# Nanobody substitutions against PTS glucose transporter subunit IIABC

The target was PTS glucose transporter subunit IIABC from Erysipelotrichales, in a sequence that may cover just one domain. Its site combined strands, helices and loops, with hydrophobic side chains lying among polar and acidic ones.

Target sequence: MDFKVNTRVKEVGSDAIGFVKENMILFFGDMAPEDLRQYCFILNSHELYEEIQSGDLLSIDGYVYTIEEVGSVANENFKNLGHITLHFQYDESEILGGSIYLKEPLTHELHKDSIIAVKSASMQDKS

Starting nanobody (VHH) sequence: QVQLQESGGGLVQPGGSLRLSCAASGTGSRIFFMGWYRQAPGKERELVASIFGESRIKYAESVEGRFTISRDNVKNTLYLQMNSLKPEDTAMYYCRDYDTLSWGQGTQVTVSS

Folding the sequences together gives this model.
């Protein structure tokens, strides 16, 4: 099985849901500083088994989204800190360096224990 | 890579004013998720003010009513207007991009009679 990311939400910051209304989700690992933690969905792990690329599929609780653009430091920040920003229903030409942009709108609510996964769209069993 | 450069610090008397600037440059830089922090000698770096997106502004209680955070998207520059300065505001001031987690180099503010 070749997940690039397979993790879950450990904690929901007190202001994190406010960004969901703006089509954004902020993630951070459990080391998140207090001044940022409140804005984030805190992940229980942030293993990055392979770099996230345009064309990959992101799933949240089984709902699937297509990754269109990946910011220049998004993989590094996720690997090191679990920090990454998701932007849904992407239609802009400019992107933020720590962010990933998704084609589809966000259509459900995230919660504690939501499952977050990333896989290649063309992933094959290599075993 | 985002690069942040603060300016506008200096020596000022109590009750005075300063305006700090943080110019952002580099690939993927936009003034969108930003904050001003400060660090006095012997203390931890603390949040002073933040601006997230269009309208989410927060201030530390110690500066509310005296400091104003703002931005100019055309110049890609974040500002901190500091009025009614007190000796307790003496610190190195840093801007931070929350999206990339980048820090600026800092600008010194010293409030002394």
């Amino acid at each position: 099985m070749d997940f690039k990311v397979n993790t879950r939400v450990k904690e929901v910051g007190s202001d994190a849901i406010g960004f969901v209304k703006e089509n954004m989700i902020l993630f951070f690992g459990d080391m998140a500083p207090e001044d940022l933690r409140q804005y984030c969905f805190i992940l229980n792990s942030h293993e990055l088994y392979e770099e996230i690329q345009s064309g990959d599929l992101l799933s949240i609780d089984g709902y699937v989204y297509t990754i269109e653009e990946v910011g220049s430091v998004a993989n590094e920040n996720f690997k090191n800190l679990g920090h990454i920003t998701l932007h849904f229903q992407y239609d802009e030409s400019e992107i933020l360096g720590g962010s990933i942009y998704l084609k589809e709108p966000l259509t459900h609510e995230l919660h504690k224990d939501s499952i977050i996964a990333v896989k290649s769209a063309s992933m094959q069993d290599k075993s | 890579q985002v690069q942040l450069q603060e300016s506008g610090g200096g020596l000022v008397q109590p009750g005075g004013s300063l305006r700090l600037s943080c110019a952002a440059s580099g690939t993927g830089s936009r003034i969108f998720f930003m904050g001003w922090y400060r660090q006095a000698p012997g203390k931890e770096r603390e949040l002073v003010a933040s601006i997230f997106g269009e309208s989410r502004i927060k201030y530390a209680e110690s500066v509310e009513g005296r400091f104003t955070i703002s931005r100019d998207n055309v110049k890609n520059t974040l500002y901190l207007q500091m009025n009614s300065l007190k000796p307790e505001d003496t610190a190195m001031y840093y801007c931070r991009d929350y999206d990339t987690l980048s820090w600026g180099q800092g600008t010194q503010v010293t409030v002394s009679s």

All structures and binding effects here were computed, and none was measured. Residues were numbered sequentially along each chain, without an antibody numbering scheme. Each round made substitutions in the reference, meaning the best design so far, which at first was the starting nanobody.

## Round 1: F52L/L101V

By the model's reckoning, the F52L/L101V variant was as good a binder as the reference. In CDR2, Leu52 kept the phenylalanine's contacts with target Phe19 and Tyr39 but lost Leu36. In CDR3, Val101 stayed against target His83 and exchanged Phe28 for Leu81. Smaller hydrophobic side chains seemed adequate at both positions, but neither was carried forward.

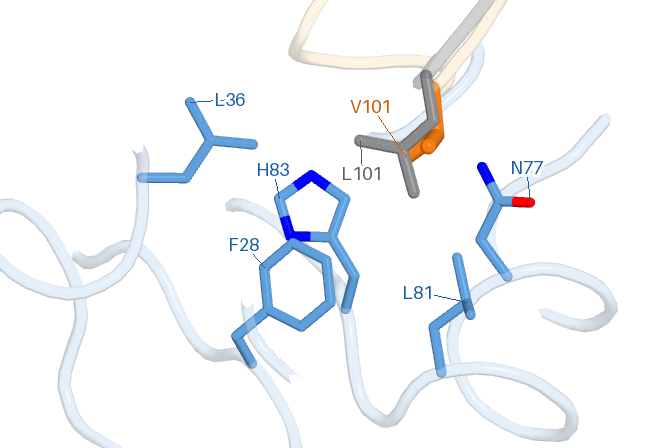
L101V, with the old side chain in gray, the new one in orange, and target residues including Phe28, Leu81 and His83 in blue. The close-ups each come from a single predicted structure, whose polar contacts are dashed; the discussion ignores those that don't recur across predictions.

## Round 2: F32S/R56N

The F32S/R56N variant was expected to bind the target as well as the reference. Phe32 in CDR1 had rested on target Met24 and Leu96, whereas serine found no lasting partner. In CDR2, Asn56 retained target Phe19 but gave up the arginine's Glu22 salt bridge and Gly18 backbone hydrogen bond. New contacts, from binder Leu47 to target Asp35 and binder Asp99 to target Thr85, may have compensated. The reference was unchanged.

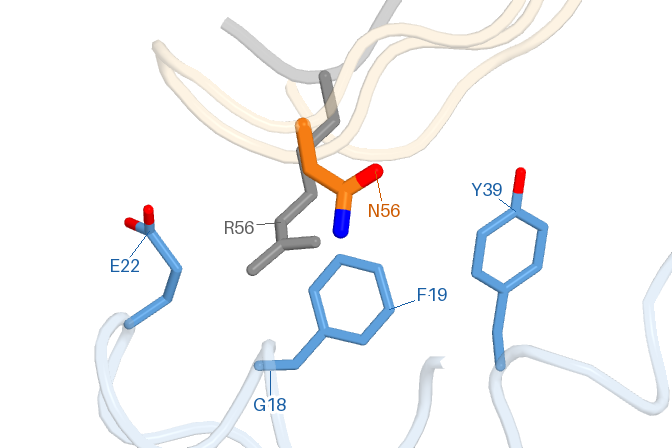
R56N beside target Gly18, Phe19, Glu22 and Tyr39.

## Round 3: D99E/L101V

For D99E/L101V, the predicted call was far worse. Asp99 in CDR3 had hydrogen-bonded to target Ser99, to the backbone of Gly97 and Gly98, and through its own backbone to His83. The variant could not be placed reliably on the target and was dropped. Since Val101 had been tolerated in round 1, the likelier cause was glutamate being too long for this network.

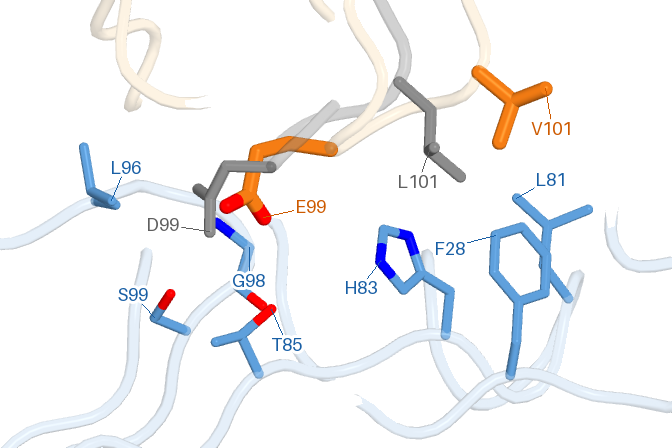
D99E/L101V with target Phe28, His83, Gly98 and Ser99.

## Round 4: D99Q/L101Q

The model rated the D99Q/L101Q variant a far weaker binder than the reference. Glutamine lengthened binder position 99 and removed its charge, while a second glutamine replaced the leucine that had lain against target Phe28 and His83. No dependable binding geometry emerged, so excess length at 99 remained an inference. Neither substitution was kept.

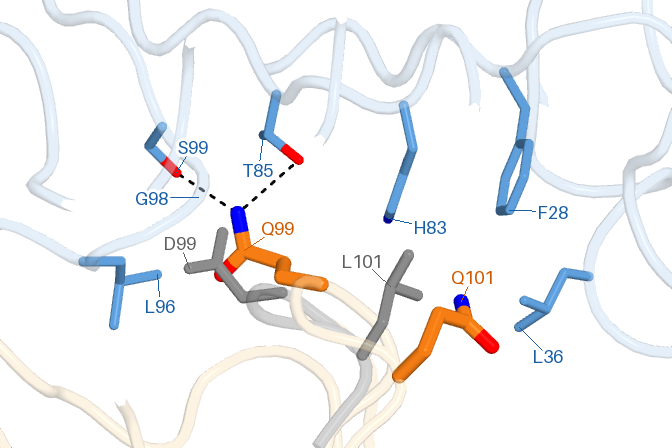
D99Q/L101Q with target Phe28, His83, Thr85 and Ser99.

## Round 5: R56T/D99L

The R56T/D99L variant was predicted to bind far less tightly than the reference. Its placement was too uncertain to yield contacts, and it was discarded. Leucine is close to aspartate in size, but its side chain cannot form hydrogen bonds. Because binder Arg56 had been replaceable in round 2, losing the polar group at 99 seemed the more plausible cause.

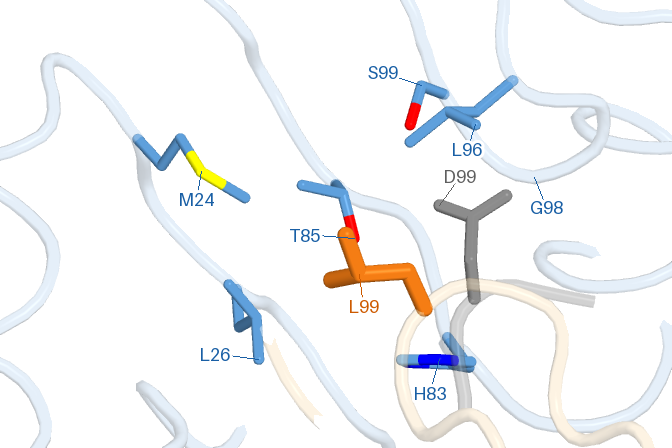
D99L among target His83, Thr85, Leu96, Gly98 and Ser99.

## Round 6: G28W/R30Y

The computed call on G28W/R30Y was worse. In CDR1, Trp28 reached target Gly97, which glycine had only grazed, but Tyr30 lost the arginine's salt bridge to target Glu92 and most of its contact with Leu96. Binder Asp99 also lost hydrogen bonds to target His83 and Gly97, suggesting that the new rings disturbed CDR3 as well. The pair was not adopted.

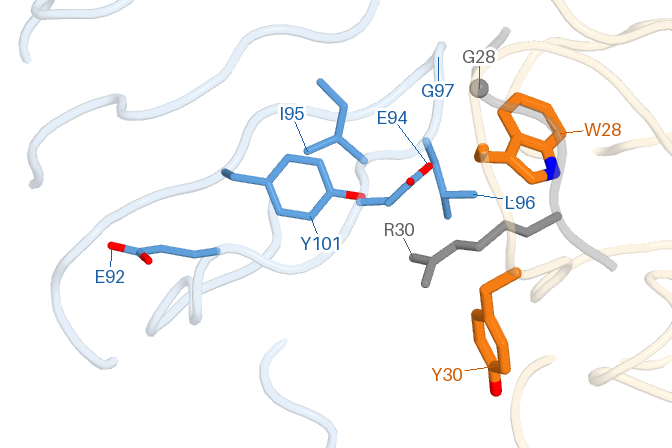
G28W/R30Y beside target Glu92, Ile95, Leu96 and Gly97.

## Round 7: D99N/L101N

As modelled, the D99N/L101N variant was as good a binder as the reference, which stayed in place. Binder Asn99 preserved the hydrogen bonds to target Gly97, Gly98 and Ser99, though not His83. Binder Asn101 left target Phe28, touched Leu81 and hydrogen-bonded to His83. Set against glutamate, glutamine and leucine, asparagine suggested that position 99 needed a short polar side chain more than a negative charge.

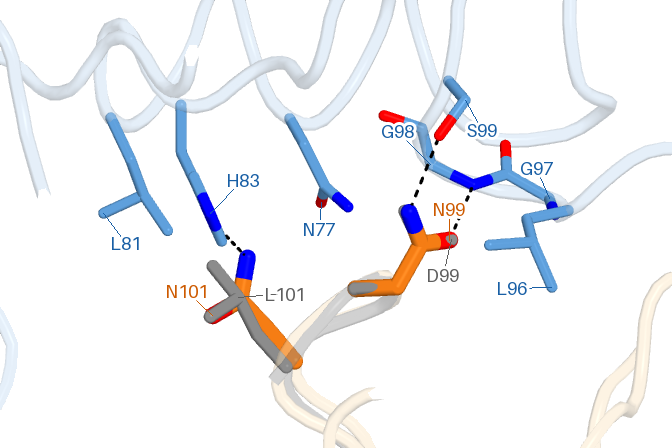
D99N/L101N with target Leu81, His83, Gly97, Gly98 and Ser99.

## Round 8: R56S/K58D

The R56S/K58D variant was expected to bind less tightly than the reference. In CDR2, Ser56 lost the arginine's links to target Gly18 and Glu22 and only brushed Phe19. Binder Asp58 hydrogen-bonded to target Tyr39, where lysine had engaged Gln38. Removing two positive charges and adding a negative one probably suited the acidic surface around target Asp15 and Glu22 poorly. Both substitutions were dropped.

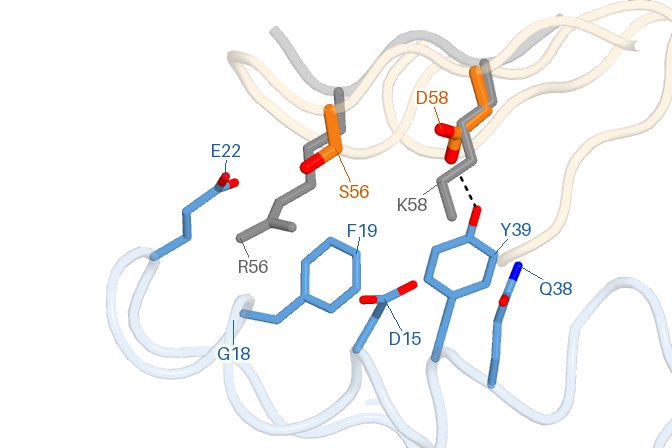
R56S/K58D near target Asp15, Phe19, Glu22, Gln38 and Tyr39.

## Round 9: F52Q/Y98F

For F52Q/Y98F, the predicted call was better. Binder Gln52 lost target Leu36 but still lay against Phe19 and Tyr39, adding a hydrogen bond to the latter. In CDR3, Phe98 kept the tyrosine's contact with target Leu36 and its backbone hydrogen bond to His83, so the hydroxyl appeared dispensable. Binder Arg56 gained a salt bridge to target Asp15, while binder Phe33 lost target Met24. Neither substitution could be credited alone, and the variant became the reference.

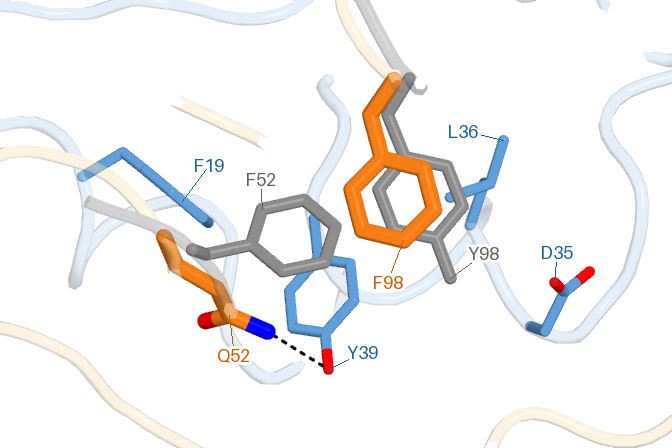
F52Q/Y98F with target Phe19, Asp35, Leu36 and Tyr39.

## Round 10: Q52L/R56M

By the model's reckoning, the Q52L/R56M variant matched the new reference. Binder Leu52 kept target Phe19 and Tyr39 without the hydrogen bond, and binder Met56 replaced the salt bridge with packing against target Asp15, Phe19 and Tyr39. Binder Phe33 gained contacts with target Met24, Thr85 and Leu96. Broader packing may have balanced the lost polar interactions. The reference was retained.

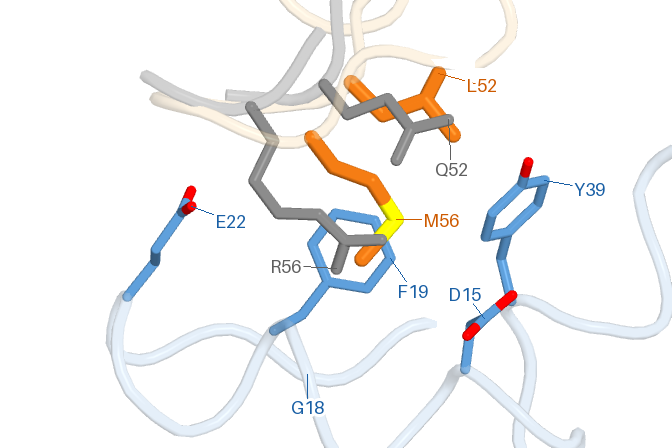
Q52L/R56M beside target Asp15, Phe19, Glu22 and Tyr39.

## Round 11: F32Y/L101M

The F32Y/L101M variant was predicted to bind about as well as the reference. Binder Tyr32 kept target Met24 and hydrogen-bonded to Glu22 but left His87 and Leu96. Binder Met101 added target Leu36 to the leucine's contacts. Meanwhile, binder Gln52 lost its hydrogen bond to target Tyr39, and binder Glu54 approached the like-charged target Glu22. Gains and losses apparently cancelled, and the pair was not kept.

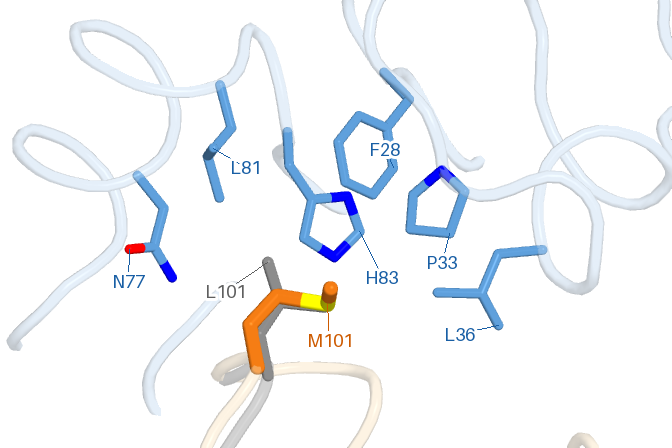
L101M among target Phe28, Leu36, Leu81 and His83.

## Round 12: Q52F/G53R

The computed call on Q52F/G53R was better. In CDR2, Gly53 had scarcely reached target Glu22, whereas arginine formed a salt bridge with it. The restored Phe52 kept target Phe19 and took up Glu22 and Met24, leaving target Tyr39 to binder Phe33. Binder Arg30 regained its salt bridge to target Glu92, although binder Arg56 lost its bridge to Asp15 and binder Glu54 its backbone hydrogen bond to Glu22. Both the new charge pair and the rearranged rings may have helped. This variant became the reference.

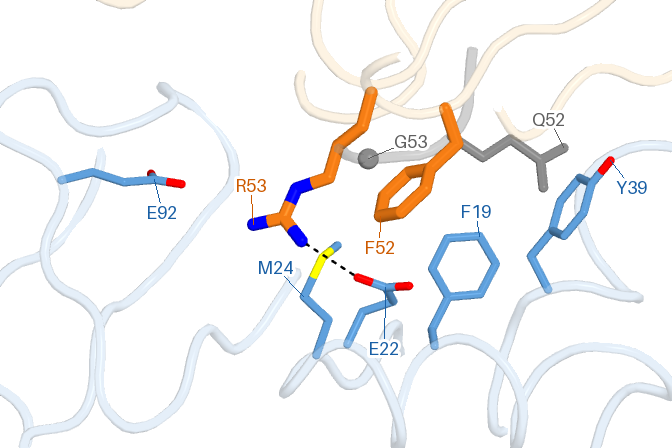
Q52F/G53R with target Phe19, Glu22, Met24, Tyr39 and Glu92.

## Round 13: F33Y/R53G

The model rated the F33Y/R53G variant a weaker binder than the reference. In CDR1, Tyr33 kept target Leu26 but moved from Phe19 and Tyr39 to Met24 and a hydrogen bond with Thr85. Binder Gly53 could not sustain the salt bridge to target Glu22. Binder Arg30 also lost target Glu92, and binder Phe32 lost target His87 and Leu96. Either substitution could have contributed, and neither was carried forward.

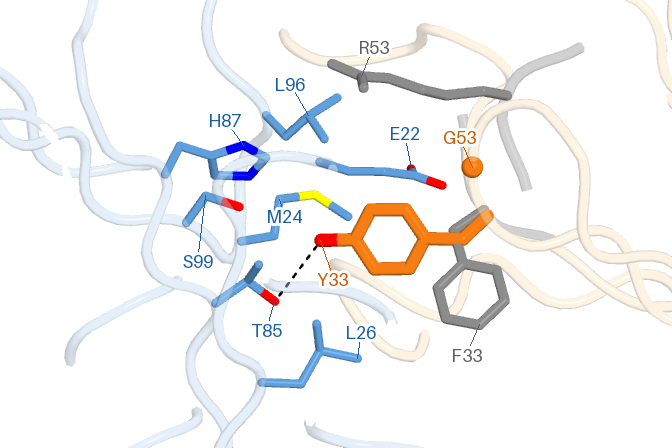
F33Y/R53G with target Glu22, Met24, Leu26 and Thr85.

## Round 14: G28I/T100W

The G28I/T100W variant was expected to bind far less tightly than the reference. Binder Ile28 made no stable contact. In CDR3, Trp100 touched target Val73 and Gly97 as threonine had, but lost the backbone hydrogen bond to Asn77. Neighbouring Asp99 lost its bonds to target His83 and Thr85, and binder Arg30 left target Leu96. Added bulk may have unsettled CDR3, outweighing new hydrogen bonds to target Glu94 and Tyr39. The variant was discarded.

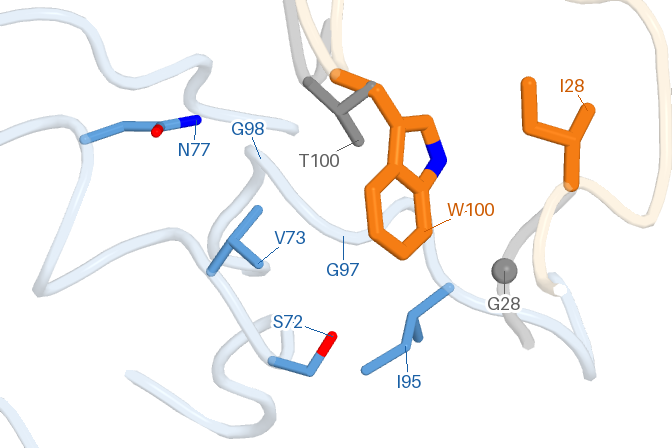
G28I/T100W near target Val73, Asn77, Ile95 and Gly97.

## Round 15: F33Y/F52Y

For F33Y/F52Y, the predicted call was worse. Binder Tyr33 again left target Phe19 and Tyr39 and hydrogen-bonded to Thr85, while binder Tyr52 exchanged target Glu22 and Met24 for Tyr39. Binder Arg30 lost both target Glu92 and Leu96. The resemblance to round 13 suggested that a hydroxyl at 33 shifted CDR1 unfavorably, though F33Y was never tested alone. The reference stood.

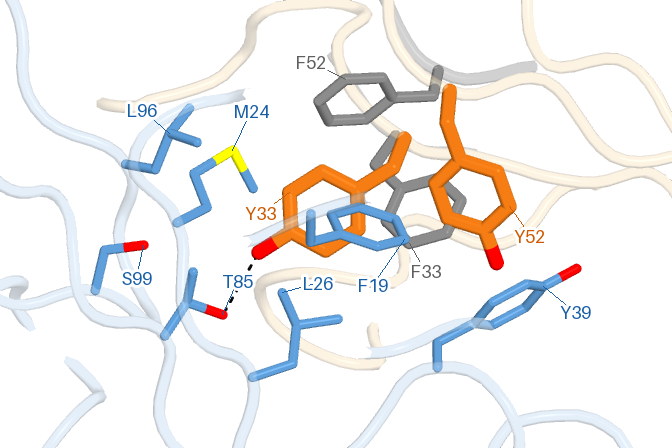
F33Y/F52Y among target Phe19, Met24, Leu26, Tyr39 and Thr85.

## Round 16: R96Y/L101Y

As modelled, the R96Y/L101Y variant was as good a binder as the reference. In CDR3, Tyr96 settled against target Leu36, which arginine had only skimmed. Binder Tyr101 kept target Phe28 and traded His83 for Leu36 and Leu81. In the framework, Tyr37 lost its hold on target Asp35 while Arg45 gained a salt bridge to it. These exchanges seemed to balance, and the pair was not adopted.

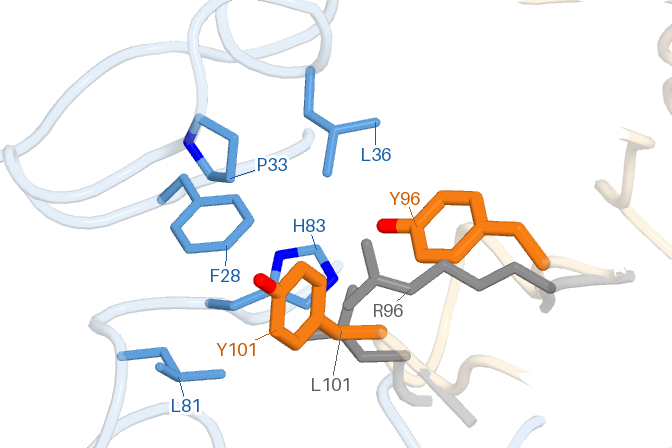
R96Y/L101Y with target Phe28, Pro33, Leu36, Leu81 and His83.

## The final design and what the predictions favored

The best design came from round 12 and was predicted to bind far better than the start. It differed only by G53R/Y98F, since position 52 had returned to phenylalanine, and its interface was modelled with confidence.

Final sequence: QVQLQESGGGLVQPGGSLRLSCAASGTGSRIFFMGWYRQAPGKERELVASIFRESRIKYAESVEGRFTISRDNVKNTLYLQMNSLKPEDTAMYYCRDFDTLSWGQGTQVTVSS

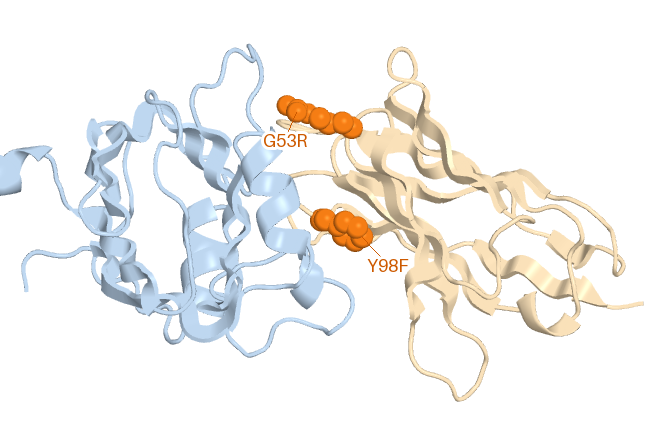
The whole final complex, with the target in pale blue, the binder in pale orange and the G53R/Y98F side chains as orange spheres.

The predictions favored a short hydrogen-bonding side chain, aspartate or asparagine, at binder position 99, facing target Gly97, Gly98 and Ser99. Beside it, they favored Phe98 against target Leu36 and the compact Thr100 against target Val73. Binder position 101 was more permissive, accepting several hydrophobic residues as well as asparagine.

Elsewhere, they favored binder Phe33 and Phe52 around target Phe19, although 52 also accepted leucine and glutamine. Positive side chains suited the target's acidic residues, with binder Arg30, Arg53 and Lys58 finally paired to Glu92, Glu22 and Asp15, respectively. Binder positions 32 and 56 allowed some variation.

The changes to avoid were longer or nonpolar side chains at 99, added bulk at 28 together with 30 or 100, tyrosine at 33, and a more negative CDR2. Because every round paired its substitutions, these preferences for individual positions remained inferences.